# Design review: a minibinder against a DUF1330 protein

The target is a DUF1330 domain-containing protein from Pseudomonadota.

Target sequence: MIFFVDEKIEDYARFCEWFNTEAVSQLEALGGKVLVQGVNSEDEQNLRLVMELPDSETLERLVTDPEFTAARVSAGVHVDTTVLTVLKD

Starting binder sequence: LKELLNIGQRLIGGSGLNLELMKKDARRFRSLVFEEGVSSSMARRYGETVLSALEVSIERTTDPKDKEKLIEIYKFNIDFFAELIREVEELEN

Co-folded model of the target and the binder:
Amino acid sequence: MIFFVDEKIEDYARFCEWFNTEAVSQLEALGGKVLVQGVNSEDEQNLRLVMELPDSETLERLVTDPEFTAARVSAGVHVDTTVLTVLKD
Amino acid sequence: LKELLNIGQRLIGGSGLNLELMKKDARRFRSLVFEEGVSSSMARRYGETVLSALEVSIERTTDPKDKEKLIEIYKFNIDFFAELIREVEELEN
Repeated sequence: MIFFVDEKIEDYARFCEWFNTEAVSQLEALGGKVLVQGVNSEDEQNLRLVMELPDSETLERLVTDPEFTAARVSAGVHVDTTVLTVLKD
Repeated sequence: LKELLNIGQRLIGGSGLNLELMKKDARRFRSLVFEEGVSSSMARRYGETVLSALEVSIERTTDPKDKEKLIEIYKFNIDFFAELIREVEELEN
């Protein structure tokens, strides 16, 4: 299952410091991977991710994990701006 | 499930520090929980996640006005999820 993430972040370098080490490891442990990672070139606080996970249940468990969510907040993610889109291939 | 996840993210983030928007989001979230048959265990997970994220946000926020709004939102969510979980548990029994 492939999904697209659109969200506002405080700072891309700060986000990457957490994401590239801790979040990627958690995704891989769940059988997932990051396909695309970047920001809008005209608004570097506008994060764009394309990621893969085995199924929607795994995605739901991840986004309802208090520790993962607290880490996102600590990394500067504005969680209330997050839009998740499941892609059909 | 997609709308449930997206409304859940809005609640987790404090619905833009807007109490009226949060009440609207909470009503929609509650409606989706019943409509989709979300378990009391999963409703509890959502509640724990919302409260945990708000606790971190309150701790890290330095603007007193924003902190006060976050605390108000936090208190609302305590009551909201306690009621929601109780209602879902009643249906399961």

All structures and binding outcomes described here come from a structure prediction model, and none has been measured experimentally.

## 1. Arg10Lys

Arg10Lys, in the binder's first helix, leaves predicted binding essentially unchanged from the starting design. The arginine only grazes target Asp80, and the lysine does the same with the same positive charge. Elsewhere, binder Ser52 settles against target Pro66, to no evident benefit. Either basic side chain seems to serve at this peripheral position, and the starting design remains the parent.

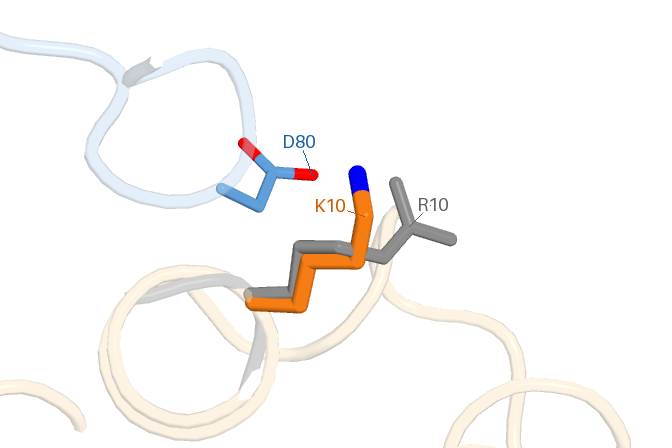
Arg10Lys is shown beside target Asp80, with the old side chain in gray, the new one in orange and the target in blue. Throughout, dashed lines are the polar contacts of just the one model drawn; the description keeps to bonds found in a majority of the models.

## 2. Gly13Arg

Computed binding drops sharply with Gly13Arg, also in helix 1. The parent's glycine lies just within reach of target Val79 and Asp80, whereas the variant cannot be placed on the target with confidence. A plausible reading is that the helix passes too close to this target loop to admit a long side chain, although there are no reliable new contacts to confirm it. Gly13 stays.

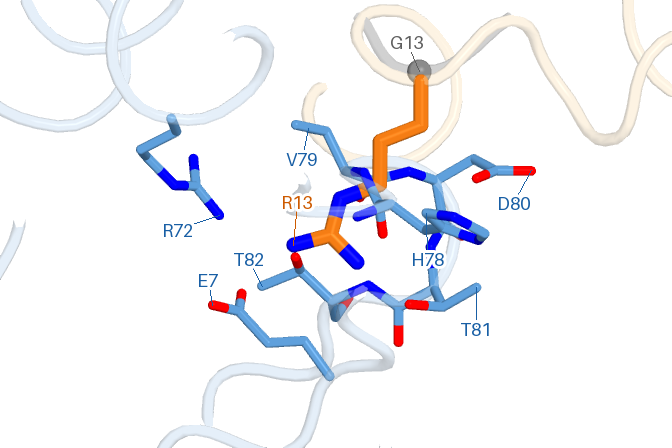
The Gly13Arg variant is laid onto the parent's pose, with target Glu7, Arg72 and His78 through Thr82 drawn.

## 3. Arg45His/Arg60Gln

The paired helix 3 mutations Arg45His/Arg60Gln make little difference to computed binding. In the parent, binder Arg45 hydrogen-bonds to the backbone of target Arg61 and Thr64 and also engages the Thr64 side chain, while binder Arg60 hydrogen-bonds to target Ser74. The shorter replacements make only glancing contact, His45 with target Thr64 and Pro66, and Gln60 with target Arg14, Val73 and Ser74.

Meanwhile, binder Gln9 gains a hydrogen bond to the backbone of target Val63. That may offset the losses, or the arginines' bonds may be worth less than they appear. The effects of the two mutations cannot be separated, and neither is carried forward.

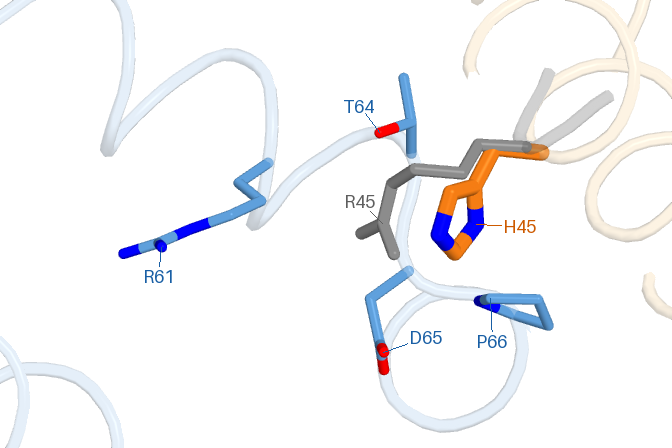
Arg45His is shown with target Arg61, Thr64, Asp65 and Pro66.

## 4. Glu48Val

Glu48Val, in helix 3, is predicted to diminish binding. The glutamate merely brushes target Pro66, yet the valine variant has no dependable bound arrangement, so the contacts do not explain the result. Valine branches at its beta carbon and is less favorable in a helix than glutamate, which could unsettle this part of the binder. The parent keeps Glu48.

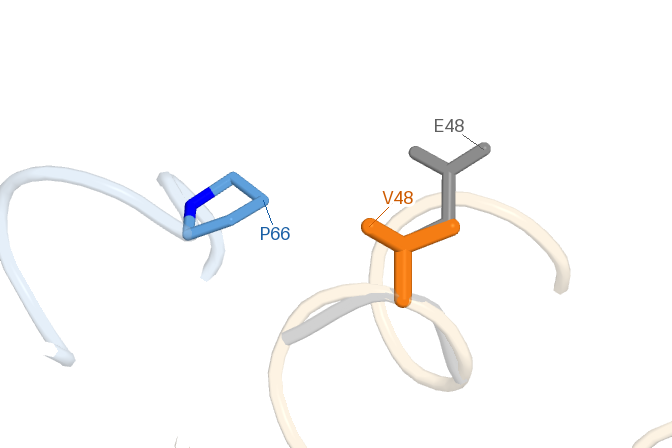
The Glu48Val variant is superimposed on the parent's pose next to target Pro66.

## 5. Gln9Val

The modelled interface deteriorates with Gln9Val. From helix 1, the parent's glutamine hydrogen-bonds to target Arg72 and rests against target Val79 and Thr82. With valine, the binder's placement becomes uncertain. Valine is shorter and has no polar group on its side chain, so the loss of both reach and the bond to Arg72 is a likely cause. The mutation is dropped.

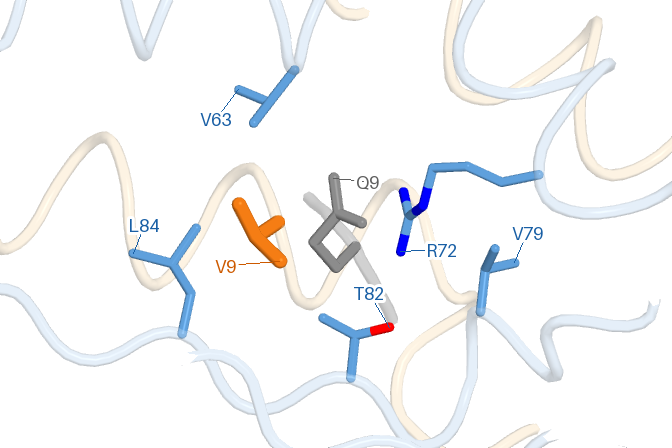
Gln9Val is shown among target Val63, Arg72, Val79, Thr82 and Leu84.

## 6. Gln9Ser

With Gln9Ser at the same position, computed binding goes down steeply, and again no trustworthy pose emerges. Serine can form hydrogen bonds, but its hydroxyl sits close to the binder's backbone. It probably cannot span the distance to target Arg72 or cover Val79 and Thr82 as glutamine does. Polarity alone appears insufficient, and the parent is unchanged.

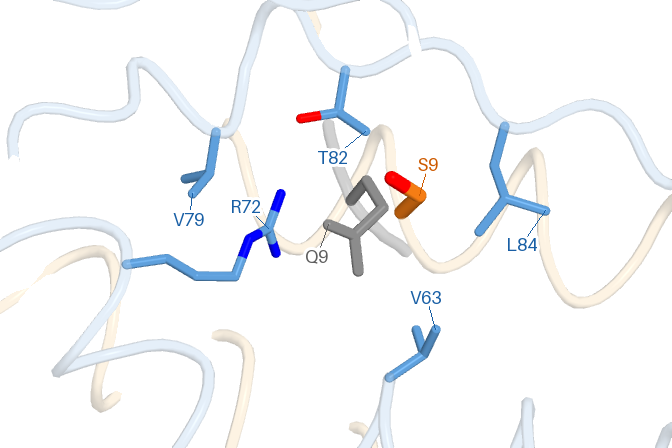
Gln9Ser appears with target Val63, Arg72, Val79, Thr82 and Leu84.

## 7. Gln9Arg

Gln9Arg is predicted to diminish binding greatly. This variant also lacks a well-defined position on the target. Arginine has ample length, but it would bring extra bulk and a positive charge toward target Arg72, the glutamine's hydrogen-bond partner. Taken together, valine, serine and arginine suggest that the site suits a neutral, polar side chain of intermediate length. Gln9 is retained.

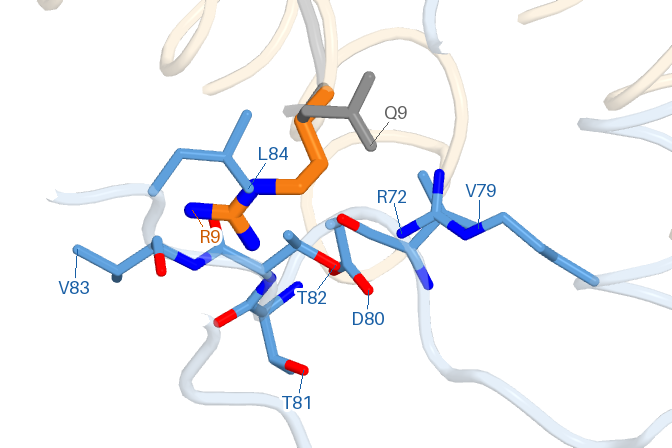
The Gln9Arg variant is overlaid on the parent's pose, with target Arg72 and Val79 through Leu84 drawn.

## 8. Ser52Arg

Ser52Arg, in helix 3, is predicted to boost binding by a large margin. The small serine hardly reaches target Pro66 and Ala70. Arginine lies across both and forms a salt bridge with target Glu67, and binder Arg45 also picks up a salt bridge with target Asp65.

Arginine seems well matched to this stretch of target helix, since its aliphatic stem can cover the nonpolar surface while its charged tip meets the neighboring acid. This variant becomes the parent.

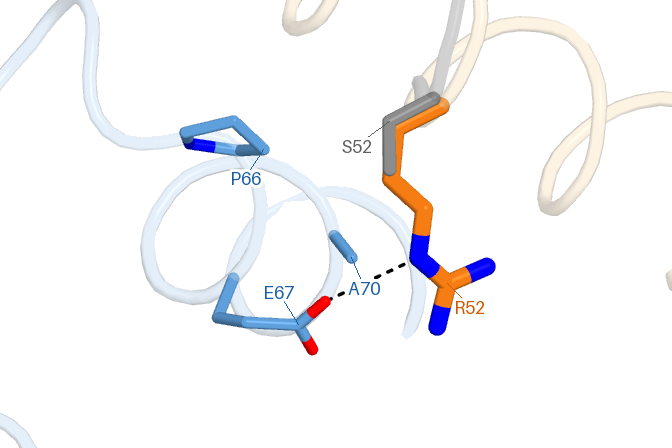
Ser52Arg is shown against target Pro66, Glu67 and Ala70.

## 9. Lys2Leu

Computed binding goes up when Lys2Leu is added at the start of helix 1. The lysine has no persistent partner on the target, whereas leucine nestles against the target strand at Leu84, Thr85 and Val86. The gain probably comes from burying nonpolar surface that a flexible, charged side chain leaves uncovered. Leu2 joins Arg52 in the new parent.

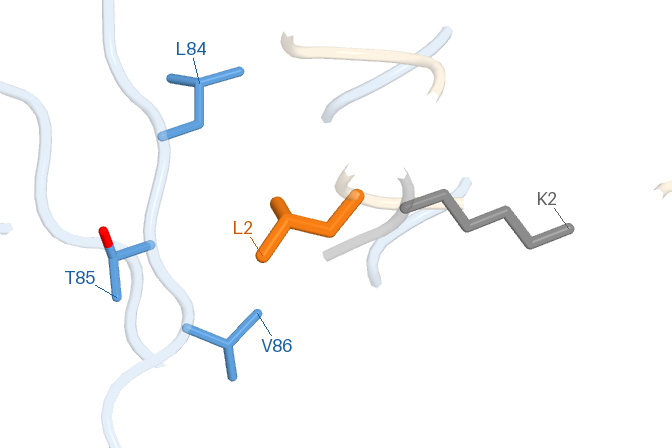
Lys2Leu is shown alongside target Leu84, Thr85 and Val86.

## 10. Leu5Arg

Leu5Arg, one turn further along helix 1, makes the modelled interface deteriorate severely. Leucine sits against target Leu59 and Glu60. Arginine still touches Leu59, and it adds a salt bridge with Glu60 and hydrogen bonds to the side chain and backbone of target Ser56.

Other contacts suffer, however. Although binder Met42 now meets target Thr64, binder Leu1 leaves target Ser56, binder Leu2 leaves target Val86, and binder Arg45 loses its salt bridge with target Asp65. The new polar bonds apparently cannot repay the cost of fitting a large charged group into a partly nonpolar site. The variant is set aside.

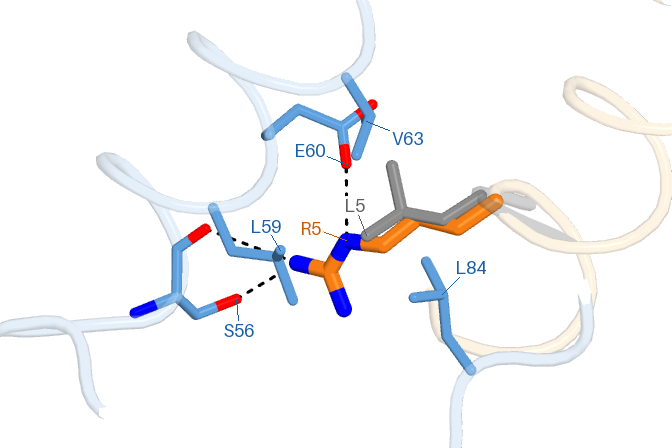
Leu5Arg is shown among target Ser56, Leu59, Glu60, Val63 and Leu84.

## 11. Ser15Lys

In the loop after helix 1, Ser15Lys lowers computed binding. Serine and lysine both only skim target Asp80, so the added positive charge yields no salt bridge there. Farther away, binder Leu1 gains contact with target Glu60 and binder Leu5 with target Val63, but binder Leu2 slips off target Leu84 and binder Arg45 no longer pairs with target Asp65. The penalty may therefore be indirect, arising from a shift in how the binder sits. Ser15 is kept.

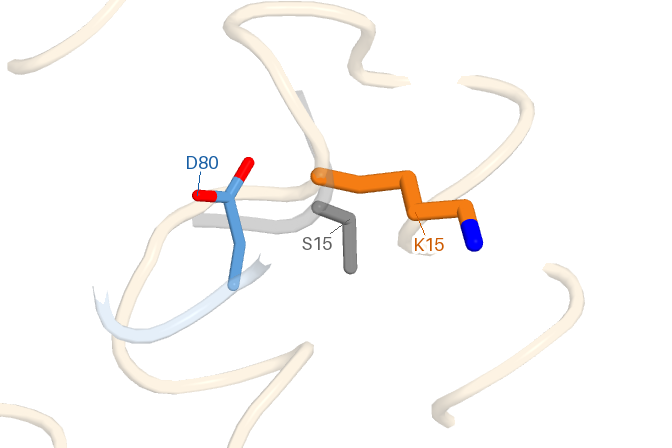
Ser15Lys is shown near target Asp80.

## 12. Ser15Arg

Ser15Arg is likewise predicted to diminish binding. Arginine engages target Asp80 no more firmly than serine does, and the salt bridge between binder Arg45 and target Asp65 again disappears. Both basic replacements share that loss, though this does not establish it as the cause. A nearby acid is evidently not enough to make a positive charge useful in this loop, and the parent stands.

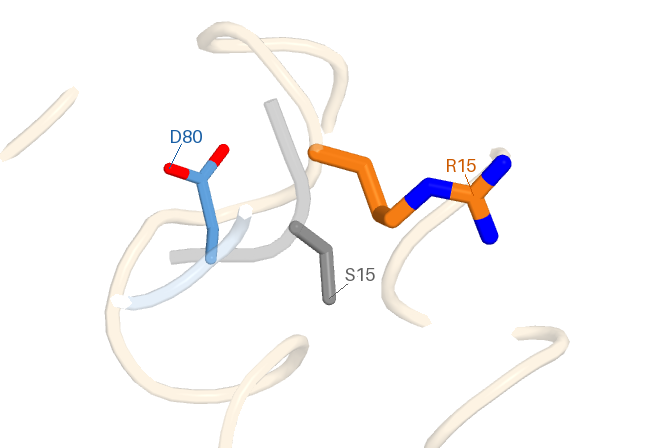
Ser15Arg is drawn with target Asp80.

## 13. Leu5Ile

The modelled interface improves with Leu5Ile in helix 1. Leucine contacts target Leu59 and Glu60, while isoleucine keeps steady contact only with Glu60. Binder Gln9, a turn away, gains a hydrogen bond to the backbone of target Val63.

The contacts at position 5 do not themselves explain the gain. Isoleucine preserves the size and nonpolar character of leucine, and its different branching may let the helix seat more favorably. Ile5 is carried forward with Leu2 and Arg52.

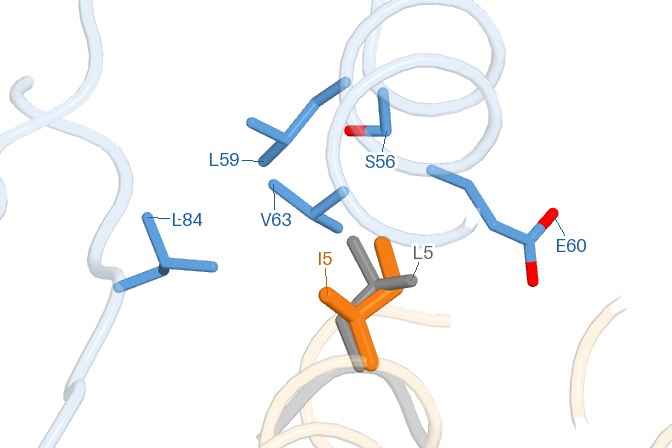
Leu5Ile appears with target Ser56, Leu59, Glu60, Val63 and Leu84.

## 14. Arg10Lys

On the updated parent, Arg10Lys leaves computed binding about level. Either side chain remains at the fringe of target Asp80. Binder Ile5 gains contact with target Leu59, while hydrogen bonds to the target backbone lapse between binder Gln9 and target Val63 and between binder Arg60 and target Val73. Such contacts can evidently come and go with little net effect. The parent retains Arg10.

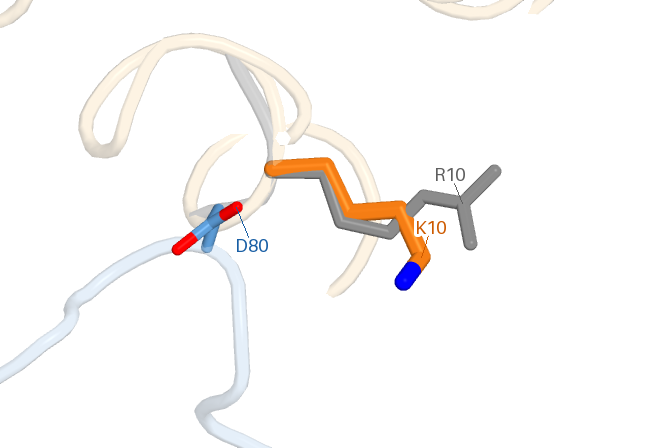
Arg10Lys is shown in close-up with target Asp80.

## 15. Ile12Ala/Arg60Lys

Together, Ile12Ala/Arg60Lys are predicted to boost binding. In helix 1, Ile12 leans on target Val79, whereas the smaller alanine makes only faint contact with Val79 and Thr69. In helix 3, this parent's Arg60 forms a salt bridge with target Glu10, hydrogen-bonds to the backbone of target Val73, and lies against Val73 and Ser74. Lysine preserves all of this except the Ser74 contact, and it too sits near the like charge of target Arg14.

Elsewhere, binder Leu1 gains contact with target Glu60, and binder Ile5 with target Leu59 and Val63, while binder Gln9 gives up its packing and hydrogen bond with Val63. Less bulk at position 12 might let helix 1 settle differently, but neither mutation is tested alone, so the credit belongs to the pair. Both enter the parent.

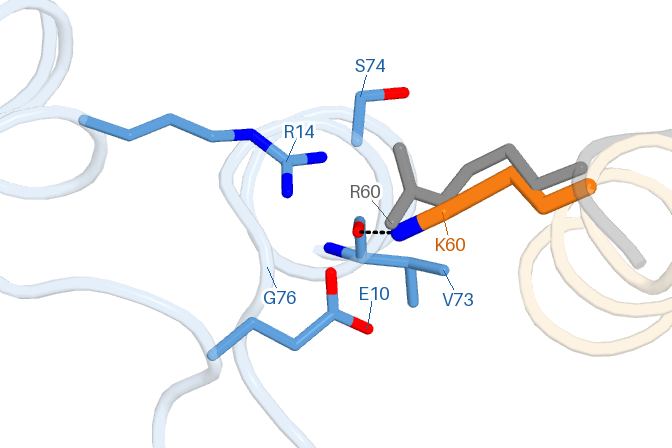
Arg60Lys is shown with target Glu10, Arg14, Val73, Ser74 and Gly76.

## 16. Ile5Lys

Computed binding falls far below the parent's with Ile5Lys in helix 1. Lysine touches the same target residues as isoleucine, Leu59, Glu60 and Val63, and adds a salt bridge with Glu60. However, binder Leu1 loses its hold on target Ser56 and Glu60, and binder Lys60 loses its salt bridge with target Glu10.

As with arginine here, pairing with target Glu60 comes with a much poorer prediction. Stripping water from a charged group beside Leu59 and Val63 may cost more than the salt bridge returns. Ile5 stays.

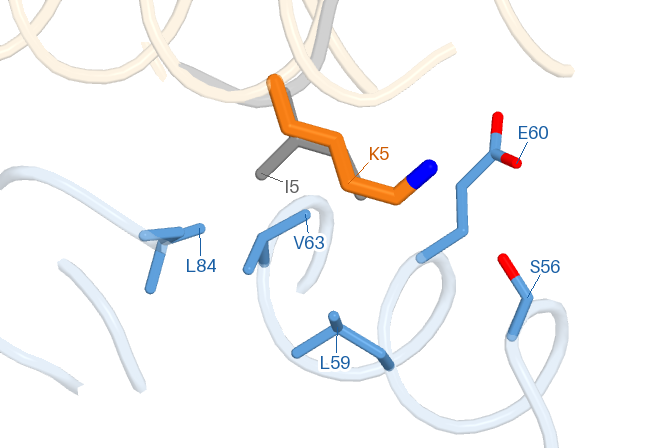
Ile5Lys is shown amid target Ser56, Leu59, Glu60, Val63 and Leu84.

## The final design and what the target favors

The best design is variant 15, which carries Lys2Leu/Leu5Ile/Ile12Ala/Ser52Arg/Arg60Lys. Its predicted binding is far better than that of the starting design, and its interface is modelled with confidence.

Final binder sequence: LLELINIGQRLAGGSGLNLELMKKDARRFRSLVFEEGVSSSMARRYGETVLRALEVSIEKTTDPKDKEKLIEIYKFNIDFFAELIREVEELEN

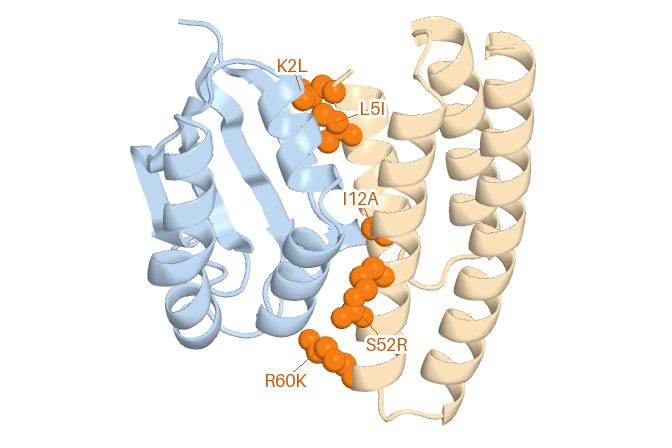
The whole final complex is shown with the target in pale blue, the binder in pale orange and the side chains that differ from the start as orange spheres.

On binder helix 1, the predictions favor a nonpolar start, with leucine at position 2 against target Leu84 through Val86 and isoleucine at position 5 against target Leu59, Glu60 and Val63. Position 9 favors glutamine, whose neutral amide reaches target Arg72 while the side chain covers Val79 and Thr82. Further along, small residues appear to suit the approach to target Val79 and Asp80: glycine at 13, and alanine at 12 when accompanied by Lys60.

On helix 3, the clearest preference is for arginine at position 52, spanning target Pro66, Glu67 and Ala70. Binder Arg45 and Thr49 hydrogen-bond to target Thr64, and binder Lys60 pairs with target Glu10, although positions 45 and 60 tolerate a joint change in the starting design. The modelled interface also includes hydrogen bonds from binder Asn6, Gly16 and Tyr46 to target Leu84, Asp80 and Glu60, respectively, and packing by binder Leu1, Met42 and Val56. These residues, like Thr49, are never varied, so their preferences remain untested.

The predictions disfavor a positive charge at binder position 5 even when it forms a salt bridge, as well as arginine at 13, lysine or arginine at 15, valine at 48, and valine, serine or arginine at 9. Overall, they favor an added charge where it can reach its partner while leaving the surrounding nonpolar packing intact.